Substitutions in a minibinder against the adaptor protein MecA

The target was the adaptor protein MecA from Oscillospiraceae, possibly a single domain of it.

Target sequence: MDIQPISSNKFIVGLTLDDMIELDITYDEMDYSNIETRRVIWTILDTVRKDTGRDVDPSGNLMIEAAPDPDGGCLLMFTVASGRNKKSETVVLKANATRIFEFENVDNLLDFLRFMPSNASKRIFSAEGKYRIELATDTANSLNRVINEYGRFIGKDSLTVAYTHEHWKELSTSTP

Starting binder sequence: PTNLEKAIEYYGDLLRNLLENAEEVVIEEYPYDEDRGYAELIIKIILNGYKYTFILYFDKNGEIESAVLIFLYLPPQ

The two are predicted to dock like this:
Amino acid sequence: MDIQPISSNKFIVGLTLDDMIELDITYDEMDYSNIETRRVIWTILDTVRKDTGRDVDPSGNLMIEAAPDPDGGCLLMFTVASGRNKKSETVVLKANATRIFEFENVDNLLDFLRFMPSNASKRIFSAEGKYRIELATDTANSLNRVINEYGRFIGKDSLTVAYTHEHWKELSTSTP
Amino acid sequence: PTNLEKAIEYYGDLLRNLLENAEEVVIEEYPYDEDRGYAELIIKIILNGYKYTFILYFDKNGEIESAVLIFLYLPPQ
Repeated sequence: MDIQPISSNKFIVGLTLDDMIELDITYDEMDYSNIETRRVIWTILDTVRKDTGRDVDPSGNLMIEAAPDPDGGCLLMFTVASGRNKKSETVVLKANATRIFEFENVDNLLDFLRFMPSNASKRIFSAEGKYRIELATDTANSLNRVINEYGRFIGKDSLTVAYTHEHWKELSTSTP
Repeated sequence: PTNLEKAIEYYGDLLRNLLENAEEVVIEEYPYDEDRGYAELIIKIILNGYKYTFILYFDKNGEIESAVLIFLYLPPQ
């Protein structure tokens, strides 16, 4: 279990497949209205308290974003609202305006980039010999068939985007 | 006002827009119970590959005591 503080009230928890097995849950089974899922979430929060010393008591308002990992794990982003505000601290989510794609190697990435319009905004990341690109949704839609020939769609959720920003090394986007 | 109306006011445009555009909506409501000390409203919405679960807890006076919002990305099967 990997815990990454983002801000005073936000943190990301990375669960491996082994963590999911130990917690006796799968991503498809996650349903917070279900007592089994609530127990898993409370176990995670307890681990976060012990590891970070943070008070992550959800007696206030709690927001959880979840996305699956390709390897059978998942990512969870917790947002804990402190104090009592009407709705400004509990109304968090905008639809994510970007999409994340992954390429197995630099050659696949470079082959795709030849099809990118020169004026299209993009962010490129690397980790462990693989590459990710973040594109605006309208750009991704216009290139849908081409991009899926060289890479694969990872996600469009804010959690997948945040994990990519935190754990993958951003490369310069000033090249052509 | 109903508990659903209170939830819509609490979450504002986020919940209103989700309800208006939802592919699926399931609403479950549990009345106040003196042993638990709250009433519960659960709203499940599926839209554009996400499952949104809103859970609101109400005190004995019908006021929102706490709220949980969960987003699950539903990858294509």

Every structure and effect reported here came from a computational prediction of the complex, and none was measured.

After K44M, in the binder's second strand, the predicted affinity for the target was lower. The substitution removed a positive charge, but neither the starting binder nor this variant could be placed reliably on MecA, so no contact explained the drop.

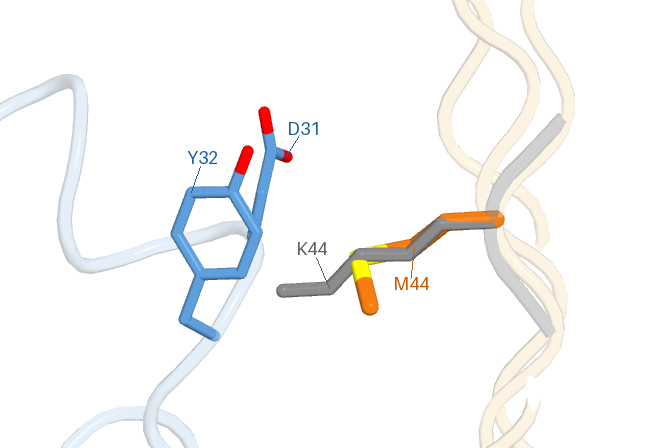
K44M near target Asp31 and Tyr32, with the old binder laid onto the new pose, the old side chain gray, the new one orange and target residues blue. Only one of the repeated predictions is pictured each time, with dashes for its possible hydrogen bonds; only those that persist from model to model count as bonds in the text.

S66N, in the fourth strand, left the modelled complex about as stable as before. The new asparagine only grazed target Pro58, Ser59, Gly60 and Asn61, and the parent sequence offered no dependable pose for comparison. It was not kept.

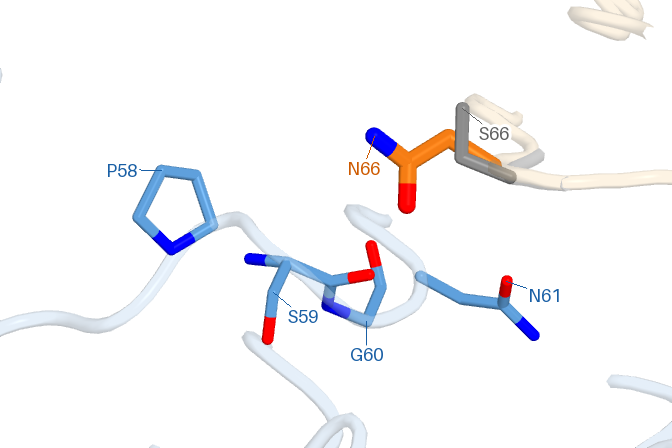
S66N beside target Pro58, Ser59, Gly60 and Asn61.

With the parent sequence as the baseline, K44Y lowered the predicted affinity. The binding mode was still uncertain. Since methionine and tyrosine both fell short of lysine, the positive charge may have mattered here.

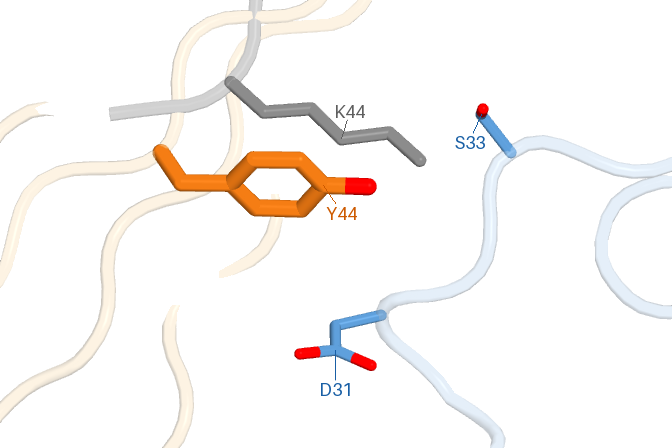
K44Y with target Asp31 and Ser33.

The model indicated that K51M, in the third strand, left the strength of the interface much as it was. Neither the charged nor the nonpolar version had a trustworthy pose, and Lys51 stayed.

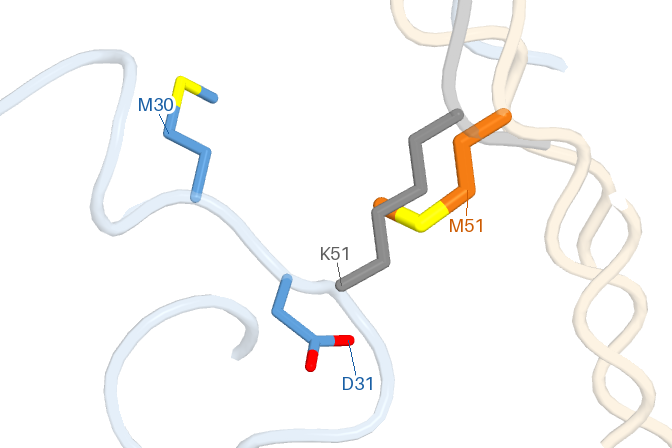
K51M with target Met30 and Asp31.

With E40W, in the second strand, predicted binding weakened. A bulky aromatic ring replaced an acidic group, but without a settled pose the effects of size and charge could not be separated.

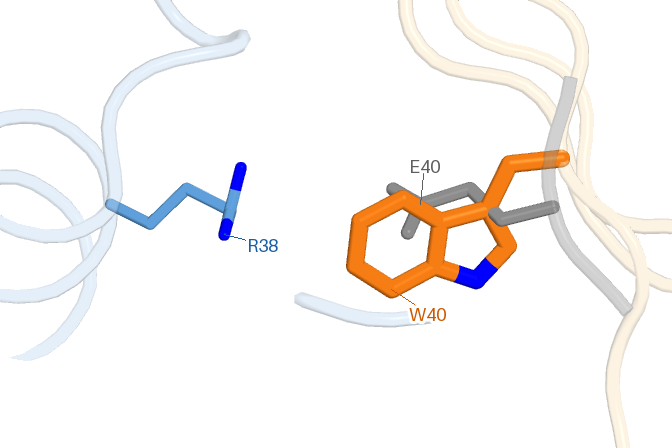
E40W with target Arg38.

The prediction for V68S, in the fourth strand, was weaker binding. Again there were no reliable contacts to interpret. Serine is less hydrophobic than valine and less inclined to form a strand, and either property could have contributed.

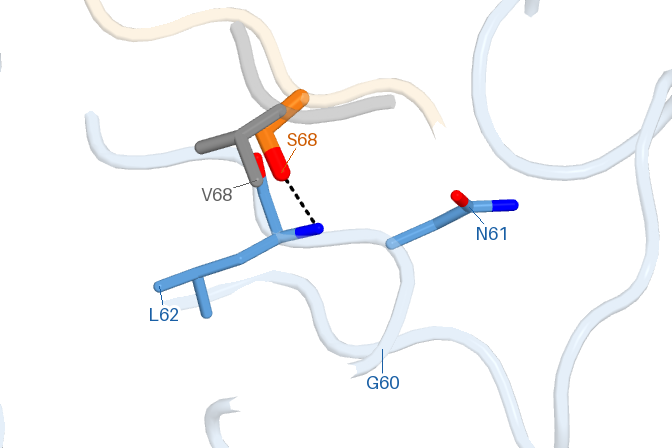
V68S near target Gly60, Asn61 and Leu62, with the old binder laid onto the new pose.

After I70F, also in the fourth strand, the predicted affinity was far higher. Whereas the isoleucine version had no well-defined placement, Phe70 packed against target Met30, Tyr32, Ile41, Ile64 and Ala66. These residues formed a largely hydrophobic patch spanning loop, helix and strand, and the larger, flat ring probably filled it well enough to anchor the binder. This variant became the parent sequence.

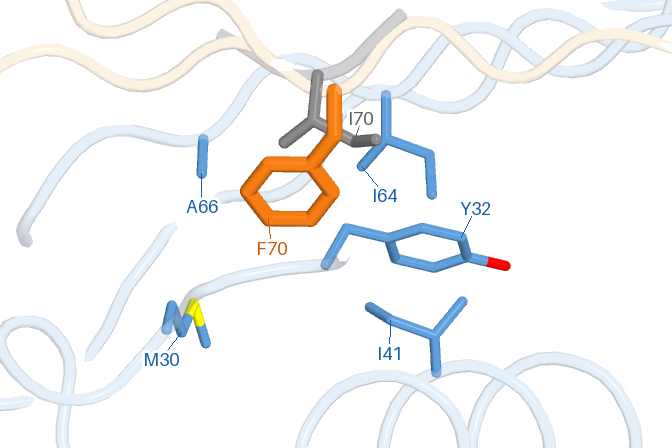
I70F among target Met30, Tyr32, Ile41, Ile64 and Ala66.

Y73D, further along that strand, destabilized the modelled complex. The backbone hydrogen bonds from this position to target Tyr27 and Ala66 survived, but the ring's packing against target Pro68 and Phe153 disappeared. Binder Pro75 also left target Pro68, and binder Tyr50 lost its hydrogen bond to the backbone of target Asp157. A short, acidic side chain seemed a poor match for this nonpolar surface.

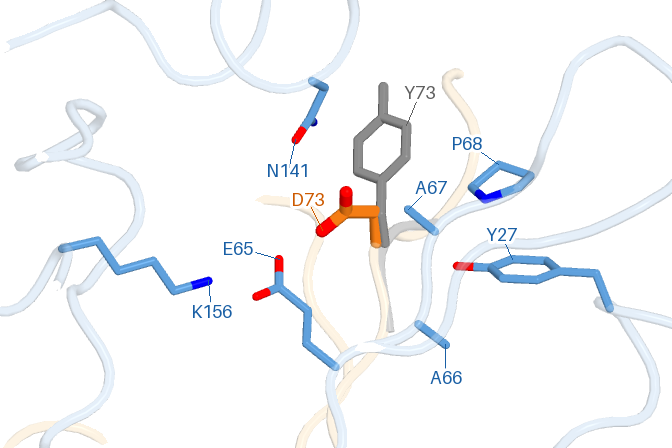
Y73D with nearby target residues, including Tyr27, Ala66 and Pro68.

Relative to the parent sequence, K51R kept the predicted affinity near baseline. Lys51 had only brushed target Asp31, while arginine formed a hydrogen bond to the backbone of target Met30. Binder Tyr50 meanwhile lost its bond to the backbone of target Asp157, perhaps offsetting the gain. The substitution was not carried forward.

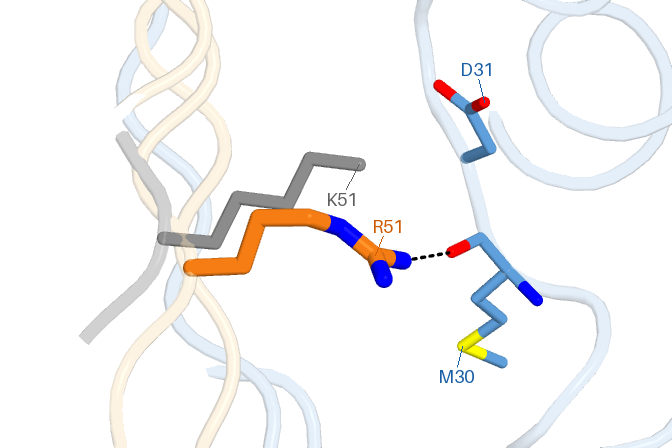
K51R with target Met30 and Asp31.

According to the model, Y50R, in the third strand, weakened the interface. Tyrosine had rested against target Asp157 and bonded to its backbone, whereas arginine found no lasting contact despite its complementary charge. Elsewhere, binder Tyr73 gained contacts with target Glu65, but binder Phe71 and Pro75 lost their packing against target Ile64 and Pro68, respectively. The fit of the tyrosine apparently counted for more than a possible charge pair.

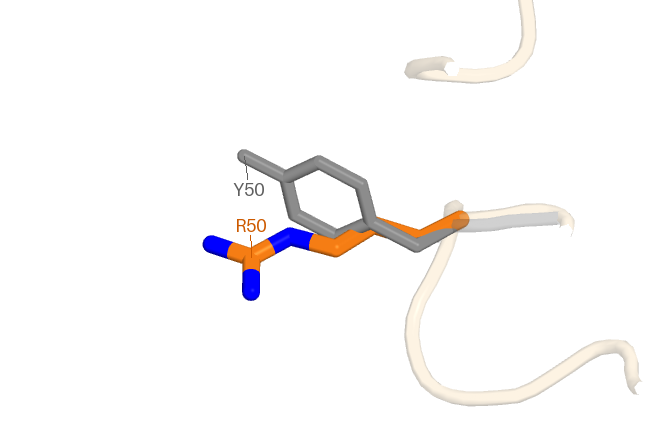
Y50R with the old binder laid onto the new pose and no target residue near enough to draw.

With N48Y, in a binder loop, computed binding weakened. Asn48 had made only glancing contact with target Lys156, and the larger tyrosine found no consistent partner. Binder Tyr50 switched its hydrogen bond from the backbone of target Asp157 to the side chain, while binder Phe71 and Leu72 lost packing against target Ile64 and Ala66, respectively. The cost may therefore have been indirect.

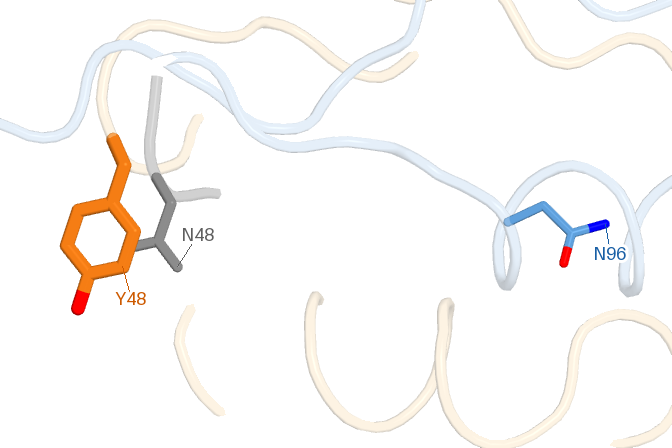
N48Y with target Asn96.

The prediction for Y10H, in the first helix, was that binding would be little different. Histidine preserved the hydrogen bond to target Asn61 but gave up tyrosine's packing against target Ser88. The backbone of binder Ala67 traded a bond to target Asn61 for one to target Gly60. These changes seemed roughly to balance, and Tyr10 was retained.

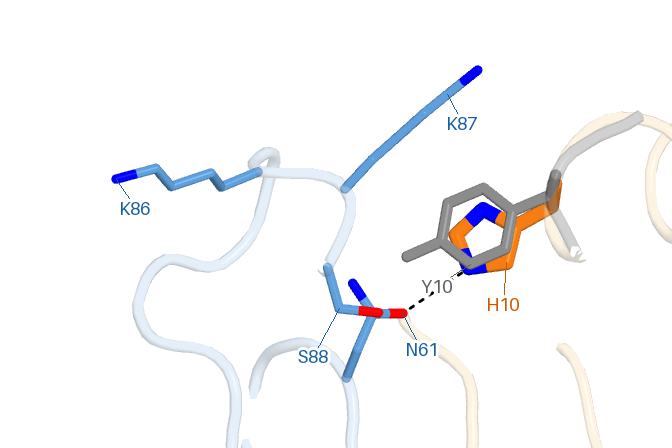
Y10H with target Asn61, Lys86, Lys87 and Ser88.

After F71I, in the fourth strand, the predicted affinity was higher. Phe71 had lain against target Met63, Ile64, Glu65 and Leu93. Isoleucine kept the backbone hydrogen bonds with target Ile64 and Ala66 but packed only against Glu65, and binder Leu14, Phe70 and Leu72 also lost some packing. The contacts thus did not explain the gain, though a beta-branched residue may have steadied the strand that paired with MecA. This variant, carrying I70F and F71I, became the parent sequence.

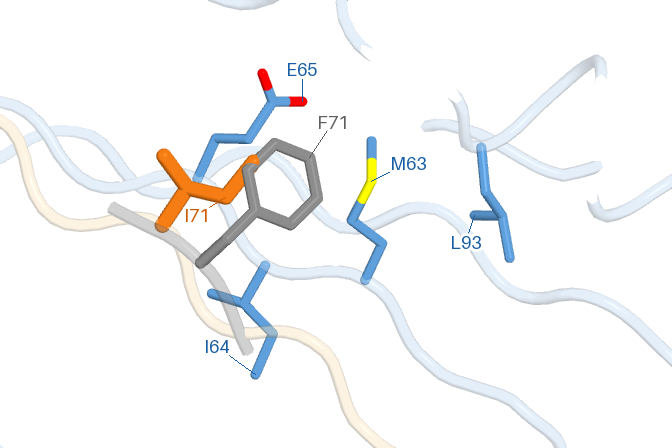
F71I with target Met63, Ile64, Glu65 and Leu93.

T53V, in the third strand, destabilized the predicted complex. Threonine had scarcely reached target Ser33, and valine only skimmed target Asp31 and Ser33. Binder Lys51 gained a salt bridge with target Asp31, and binder Leu14 returned to target Leu93. However, Phe70 lost target Ile41 and Ala66 while regaining Met30, so a less favorable seating of that ring may have outweighed the additions.

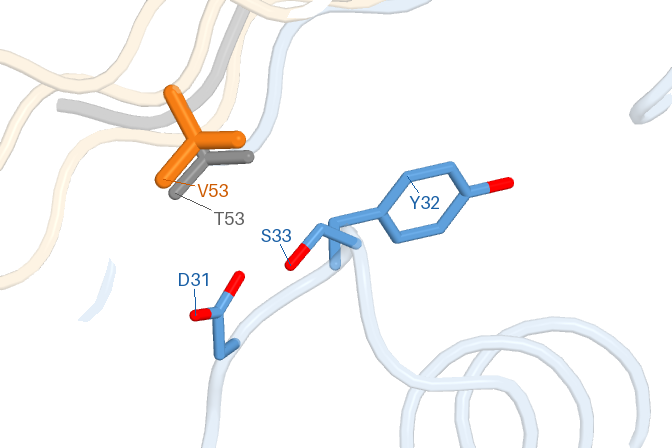
T53V with target Asp31, Tyr32 and Ser33.

Against the parent sequence, Y73R held the expected affinity at about baseline. In this parent, Tyr73 contributed only its backbone bonds to target Tyr27 and Ala66. Arginine kept those and packed against target Ala67 and Pro68, but the pose shifted and binder Pro75 lost contact with target Pro68. Unlike aspartate, its long side chain could apparently cover some of this surface. It was not adopted.

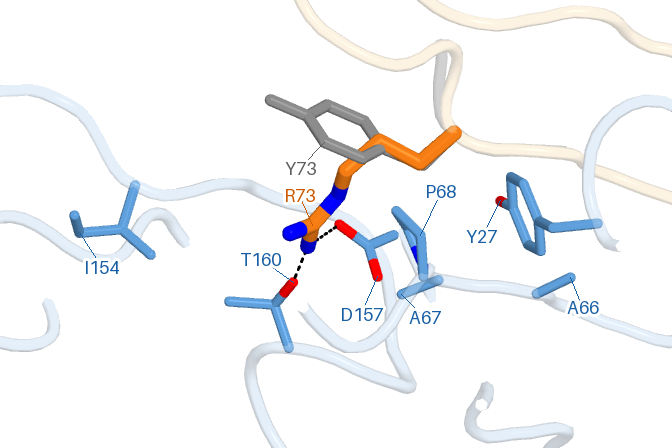
Y73R with nearby target residues, including Tyr27, Ala66, Ala67 and Pro68.

The best design overall carried I70F and F71I. It had a confidently modelled interface and was predicted to bind far better than the starting binder.

Final binder sequence: PTNLEKAIEYYGDLLRNLLENAEEVVIEEYPYDEDRGYAELIIKIILNGYKYTFILYFDKNGEIESAVLFILYLPPQ

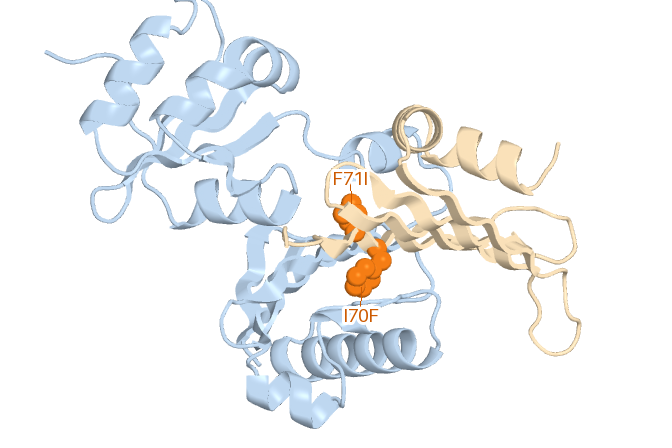
The whole final complex, with the target pale blue, the binder pale orange and the I70F and F71I side chains as orange spheres.

The predictions favored a binder strand, from Ala67 to Tyr73, that paired backbone to backbone with target Leu62, Ile64 and Ala66. The clearest side-chain preference was for an aromatic ring at binder position 70, against target Tyr32, Ile41, Ile64 and Ala66. Nearby, hydrophobic beta-branched residues were preferred at positions 68 and 71. Binder Val68 and Ile55 both covered target Tyr32, while binder Leu69, Leu72 and Pro75 met target Met63, Tyr27 and Pro68, respectively.

Around this core, the predictions favored matched polar groups. In the final model, binder Glu40 formed a salt bridge with target Arg38, and binder Lys44 formed one with target Asp31, which may explain why replacing either charge was costly. Tyrosine was preferred to arginine at binder position 50, where it bonded to target Lys156 and Asp157. Binder positions 10, 51 and 66 tolerated the substitutions tried, without benefit. On these predictions, the choices to avoid were uncharged replacements at 40 or 44, tyrosine at 48, arginine at 50, valine at 53, serine at 68 and aspartate at 73.